# Reading the interface of a minibinder against ATPase P

The starting design was a 68-residue minibinder that laid two helices against ATPase P from Bacillota. All structures and changes in binding described here came from computation, not experiment.

Target sequence: MIFVEIPGRDNLNIKNIVFDYNGTVAEDGIMSLDTKENLKKISEKLKVYIITADTYGNVKKQCEGLPVSIETFPKGNATFYKKSFVEKLGPGETMVIGNGMNDIEMFKVATLSIAVIGEEGCAGKLIVQSDIVVSSIEKVFFMIENTNRIVATLRD

Starting binder: SLEEDARIIQRLHDRLFDLFRRLKELERQGGENTRAYREIQREIREAYAELDKAIAKYKRRKREEAQQ

The binder's first helix ran along a target loop (Pro74 to Asn77) and the helix beyond it (Phe80 to Lys88), presenting Phe17 and Phe20 to that surface. Its second helix added Gln41, Tyr48 and Asp52. Each mutant was made from, and compared with, the best design so far, called the template. Substitutions always refer to the binder.

## 1. p.Leu23Ile

Leu23, in the first helix, rested against target Pro74. Isoleucine here reduced predicted binding. It still touched the proline, but binder Gln41 lost its hydrogen bonds to target Gly76 and Asn77. Branching nearer the backbone may have disturbed the fit around this loop.

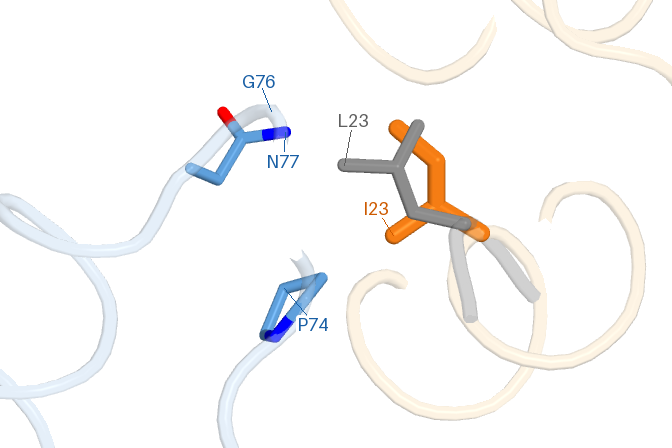
The p.Leu23Ile substitution beside target Pro74, Gly76 and Asn77, with the old side chain gray, the new one orange and target residues blue. Here and below, any dashes link polar atoms that lie close in one sampled model; only those that persist from model to model count as bonds in the text.

## 2. p.Phe20Pro

Phe20 lay among target Pro74, Asn77, Phe80, Tyr81 and Ser84. The calculation strongly disfavored proline, and no reliable binding mode emerged. Proline removed a broad packing surface and, lacking a backbone NH, probably also disrupted the helix.

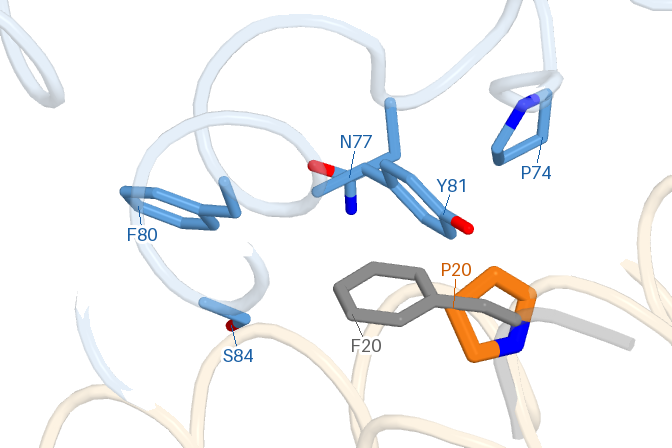
The p.Phe20Pro substitution, overlaid on the template's pose, near target Pro74, Phe80 and Tyr81.

## 3. p.Leu16Gln, p.Phe20Tyr and p.Ile44Asn

Alongside the central Phe20, Leu16 grazed target Ser84, and Ile44 grazed target Asn77 and Phe80. Predicted binding fell sharply, and the binder could not be placed with confidence. All three substitutions added polar groups that may have been costly to bury, but their effects could not be separated.

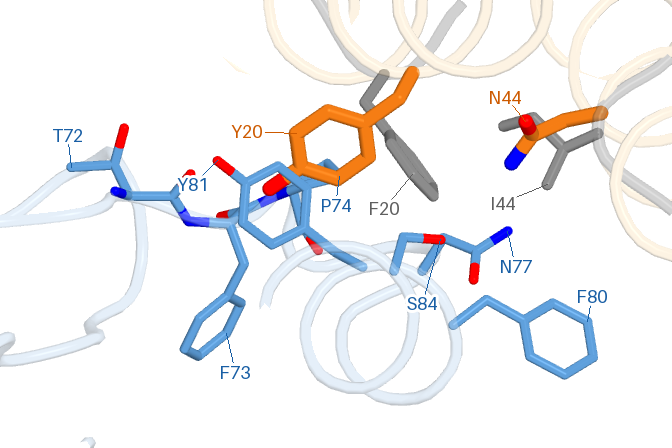
The p.Phe20Tyr and p.Ile44Asn substitutions, overlaid on the template's pose, near target Asn77, Phe80 and Tyr81.

## 4. p.Phe17Glu, p.Leu23Ile and p.Arg28Gln

Phe17 sat against target Tyr81, Ser84, Phe85 and Lys88, Leu23 touched target Pro74, and Arg28 had no lasting partner. This mutant was heavily disfavored by the calculation, with no trustworthy pose. A carboxylate probably suited the aromatic patch poorly, although Ile23 had already carried a cost alone.

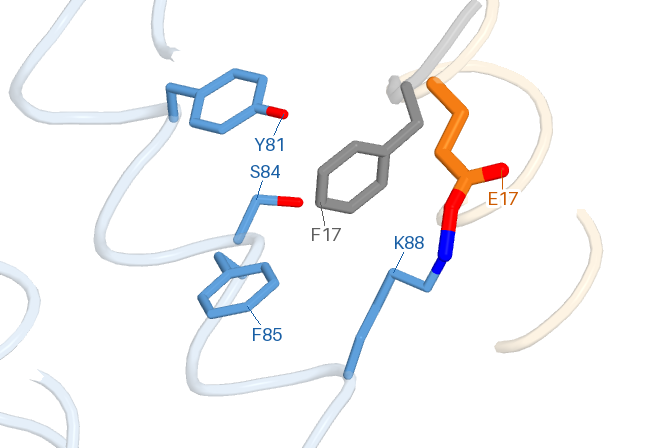
The p.Phe17Glu substitution with target Tyr81, Ser84, Phe85 and Lys88.

## 5. p.Phe17Leu and p.Asp52Glu

Phe17 covered the patch around target Tyr81 and Phe85, while Asp52 formed a salt bridge with target Lys83. Although both substitutions were conservative, predicted binding was greatly reduced and the pose became uncertain. Leucine may have been a poor substitute for a flat ring, but it was not tested alone.

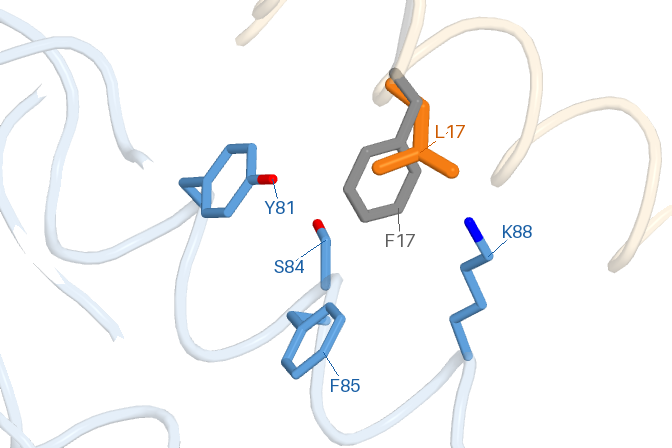
The p.Phe17Leu substitution, overlaid on the template's pose, near target Tyr81 and Phe85.

## 6. p.Phe17Asn, p.Leu23Met and p.Leu51Asn

Phe17 and Leu23 met the target's aromatic patch and Pro74, respectively, and Leu51 brushed target Glu87. The calculation went strongly against this combination and gave no dependable complex. Replacing the ring with a small polar amide was one plausible cause.

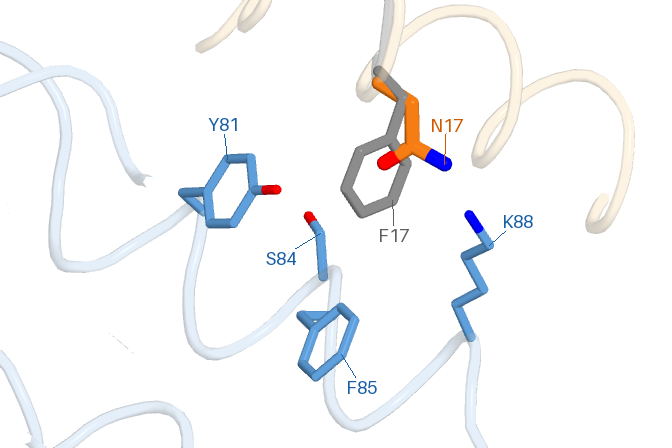
The p.Phe17Asn substitution, overlaid on the template's pose, near target Tyr81 and Phe85.

## 7. p.His13Leu

His13, early in the first helix, leaned on target Glu87. Leucine improved predicted binding, and this mutant became the template. Leu13 reached target Ser84 and Lys88 as well, and binder Ile55 now met Glu87, although binder Tyr48 lost its hydrogen bonds to Ser84. Glutamate and lysine have nonpolar stems, which a hydrophobic neighbor probably covered better.

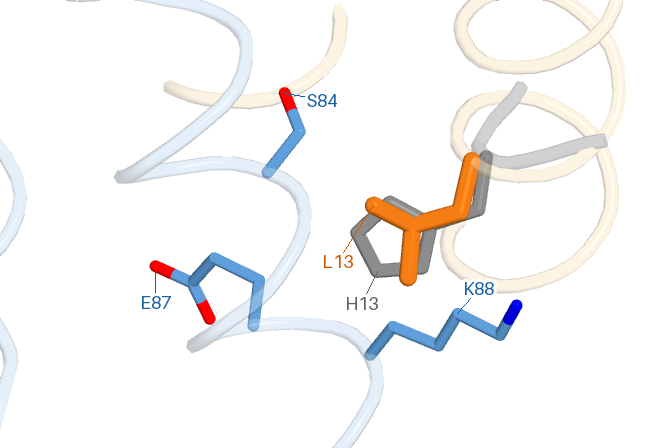
The p.His13Leu substitution with target Ser84, Glu87 and Lys88.

## 8. p.Tyr48Phe and p.Glu50Gln

In this template, Tyr48 lay against target Phe80 and Lys83 and hydrogen-bonded to target Lys83 and Glu105. Glu50 made no steady contact. The pair was disfavored by the calculation. Phe48 preserved the packing without the hydrogen bonds, and Gln50 found no partner. Either the missing hydroxyl or the altered charge could have mattered.

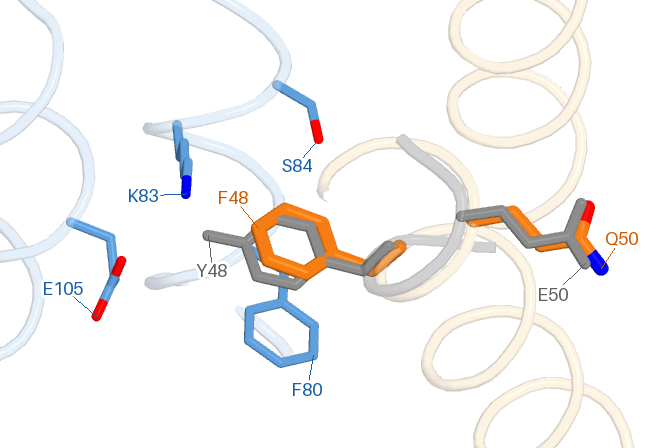
The p.Tyr48Phe and p.Glu50Gln substitutions with target Phe80, Lys83 and Glu105.

## 9. p.Phe17Tyr and p.Tyr37Arg

Phe17 occupied its patch on the target helix, and Tyr37 only skimmed target Gly76. A large drop in predicted binding followed, with no convincing pose. The patch may not have accommodated a hydroxyl, though the new arginine could also have been responsible.

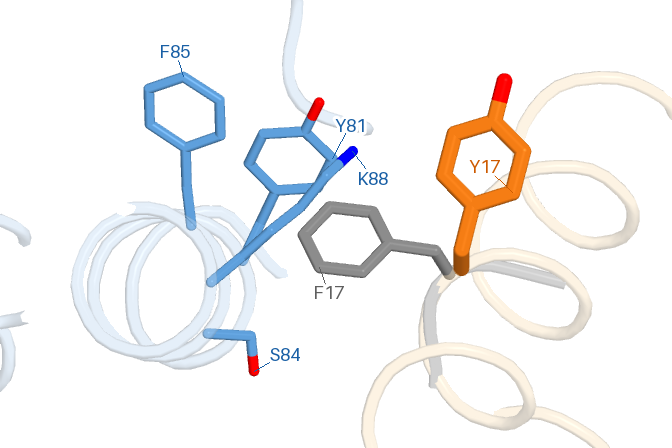
The p.Phe17Tyr substitution, overlaid on the template's pose, near target Tyr81 and Phe85.

## 10. p.Leu23Ala and p.Gly31Leu

Leu23 contacted target Pro74, whereas Gly31, in the binder's loop, had no regular target contact. The calculation favored this mutant, and both substitutions were carried forward. Ala23 still touched Pro74, and Leu31 stayed clear of the target. Binder Glu32 gained a salt bridge to target Lys75 and binder Ile44 met target Asn77, while some other contacts lapsed. A smaller residue 23 may have let the target loop settle differently.

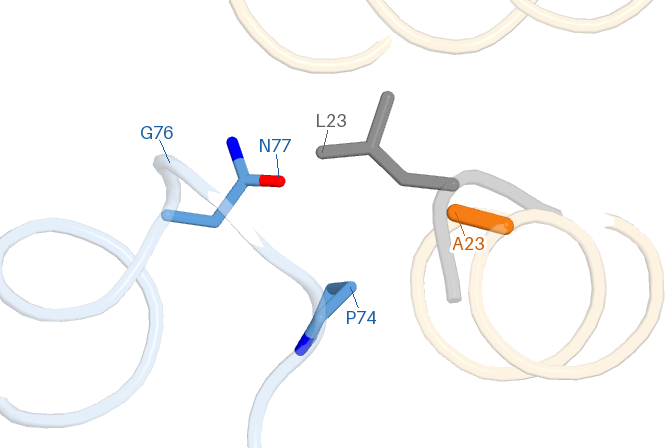
The p.Leu23Ala substitution with target Pro74, Gly76 and Asn77.

## 11. p.Leu13Phe, p.Arg28Asp and p.Asp52Glu

Leu13 touched target Ser84, Glu87 and Lys88, Arg28 had no stable partner, and Asp52 paired with target Lys83. Predicted binding improved, making this the new template. Phe13 lay on Glu87 and Lys88, and Glu52 kept the salt bridge despite approaching the like-charged Glu87. Asp28 hydrogen-bonded to target Thr55, binder Lys24 switched from the backbone of target Thr72 to that of Ala53, and the Glu32 salt bridge was lost. Reaching this second target loop may have helped, but no substitution was isolated.

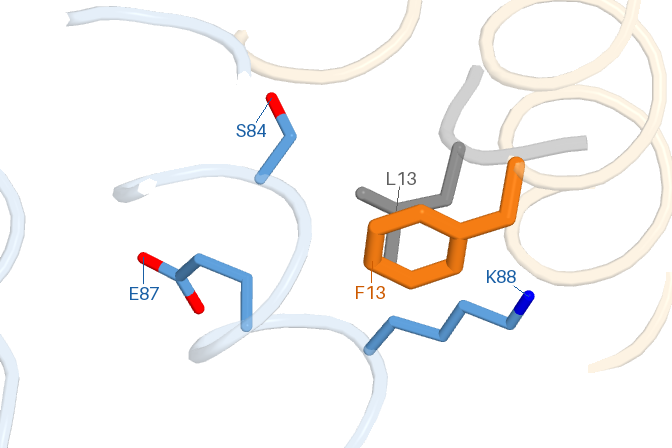
The p.Leu13Phe substitution with target Ser84, Glu87 and Lys88.

## 12. p.Tyr48Phe, p.Leu51Thr and p.Arg61His

Tyr48 now rested on target Phe80 and hydrogen-bonded to target Lys83. Leu51 grazed target Ser84, and Arg61 made no steady contact. The set was favored by the calculation and entered the template. Phe48 packed against both Phe80 and Lys83, and binder Glu52 added packing on Lys83; Thr51 and His61 had no partners. Given mutant 8, the effect of losing the hydroxyl apparently depended on the accompanying changes or the template.

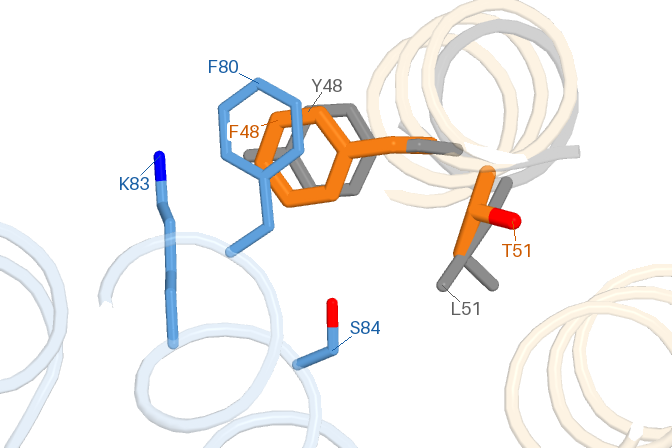
The p.Tyr48Phe and p.Leu51Thr substitutions with target Phe80, Lys83 and Ser84.

## 13. p.Lys24Glu and p.Arg45Asp

Lys24 hydrogen-bonded to target Thr55 and the Ala53 backbone while lying along target Pro74. Arg45 just reached target Phe80. Reversing both charges reduced predicted binding severely. The binder shifted, and neither new residue held a target contact. Glutamate could not donate hydrogen bonds as lysine had, which may have released that end of the interface.

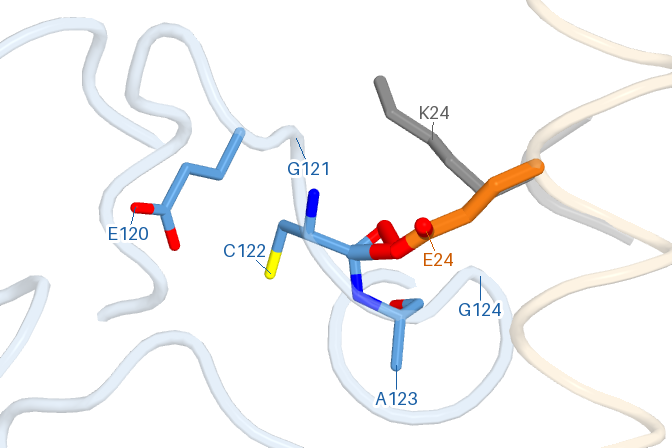
The p.Lys24Glu substitution, with the template overlaid on the mutant's pose, near target Glu120 to Gly124.

## 14. p.Phe48Leu

Phe48 lay against target Phe80 and Lys83. With leucine, predicted binding was essentially unchanged, and the template was retained. Leu48 kept only the Phe80 contact, and binder Phe20 and Glu52 each lost some packing. A nonpolar side chain without a ring apparently sufficed here.

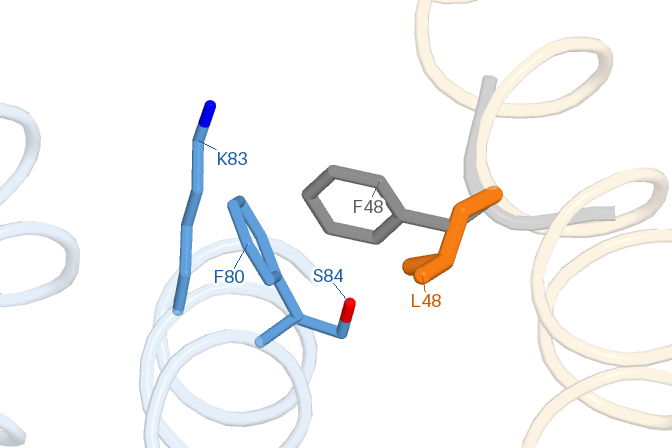
The p.Phe48Leu substitution with target Phe80, Lys83 and Ser84.

## 15. p.Phe20Met and p.Glu52Ser

Phe20 spanned target Pro74, Asn77, Phe80 and Tyr81, and Glu52 held the salt bridge to target Lys83. The calculation disfavored the pair by a wide margin. Met20 retained only Pro74 and Tyr81, and Ser52 lost touch with the target. Thinner central packing and the missing charge pair could both have contributed.

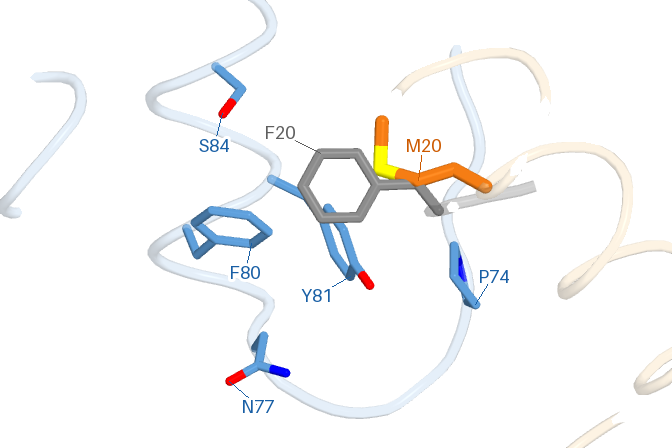
The p.Phe20Met substitution with target Pro74, Asn77, Phe80 and Tyr81.

## 16. p.Phe13Tyr and p.Glu27Leu

Phe13 covered target Glu87 and Lys88. Glu27 lay along target Pro74 and Lys75, hydrogen-bonding to the backbone of Lys75 and Gly76. Predicted binding was much reduced. Tyr13 kept its packing and added a hydrogen bond to the Glu87 backbone, whereas Leu27 packed but made no hydrogen bonds. Losing the carboxylate's hold on the loop seemed the likelier cause.

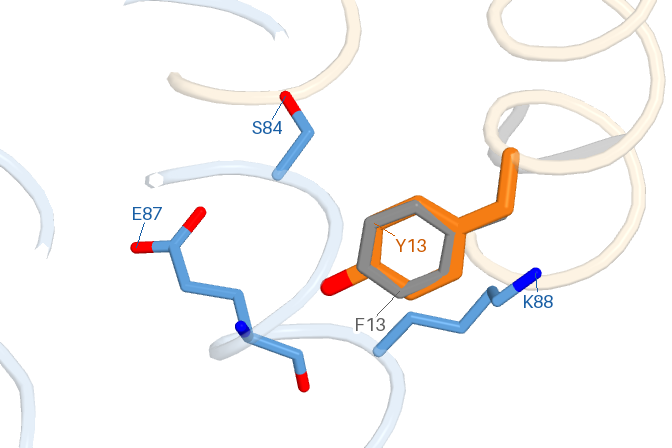
The p.Phe13Tyr substitution with target Ser84, Glu87 and Lys88.

## 17. p.Ala23Leu and p.Glu43Gln

Ala23 touched target Pro74, and Glu43 had no persistent contact. These substitutions reduced predicted binding. The restored leucine reached target Asn77 too, but binder Gln41 lost its hydrogen bond to that residue; Gln43 remained unpaired. Together with mutants 1 and 10, this suggested that bulk beside the loop was unhelpful.

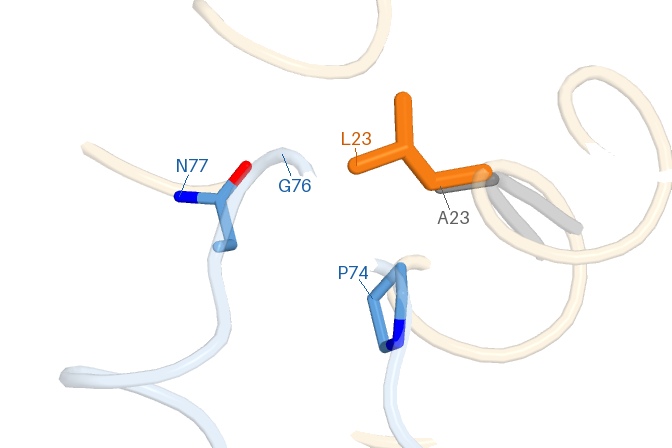
The p.Ala23Leu substitution with target Pro74, Gly76 and Asn77.

## 18. p.Phe17Leu, p.Lys24Arg and p.Ile55Thr

Phe17 sat on the target's aromatic patch, Lys24 linked target Ala53, Thr55 and Pro74, and binder Ile55 touched target Glu87. The mutant was strongly disfavored by the calculation, and its placement was unresolved. Loss of the Phe17 ring was again a suspect, so arginine and threonine could not be judged individually.

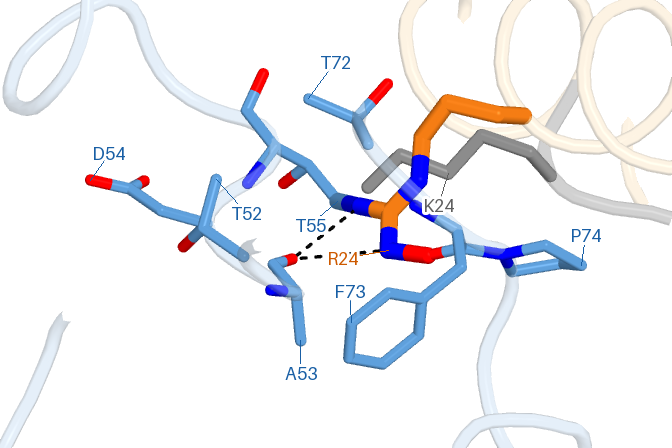
The p.Lys24Arg substitution with target Ala53, Asp54, Thr55 and Pro74.

## The resulting design

Mutant 12 was the best overall, with a confidently modelled interface and far better predicted binding than the start. It carried p.His13Phe, p.Leu23Ala, p.Arg28Asp, p.Gly31Leu, p.Tyr48Phe, p.Leu51Thr, p.Asp52Glu and p.Arg61His.

Final binder: SLEEDARIIQRLFDRLFDLFRRAKELEDQGLENTRAYREIQREIREAFAETEKAIAKYKRHKREEAQQ

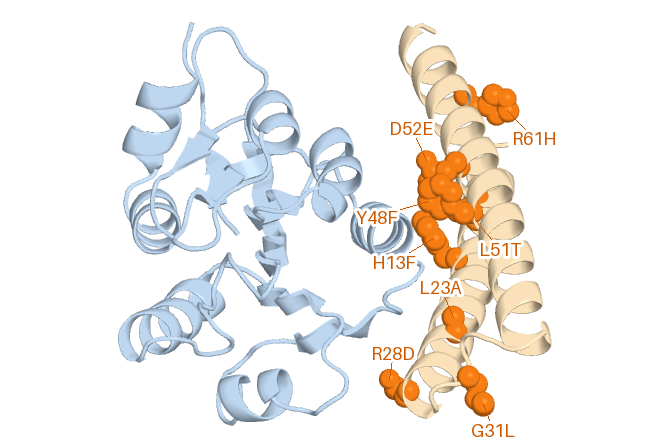
The whole final complex, with the target pale blue, the binder pale orange and side chains differing from the start as orange spheres.

## What the predictions favored

The predictions favored a hydrophobic stripe on the binder's first helix: leucine or phenylalanine at 13 over target Glu87 and Lys88, Phe17 against target Tyr81 and Phe85, and Phe20 between target Pro74 and Tyr81. A small residue appeared to suit position 23.

Toward the target's loops they favored polar partners: Lys24 and Asp28 for target Thr55, Glu27 for the backbone of target Lys75 and Gly76, and Gln41 for target Asn77. On the second helix, phenylalanine or leucine served at 48 against target Phe80, with an acidic residue at 52 facing target Lys83.

The changes to avoid were replacing Phe17 or Phe20, adding bulk at 23, and removing the hydrogen-bonding or charged groups at 24, 27 and 52, though most of these warnings rested on mutants with several substitutions.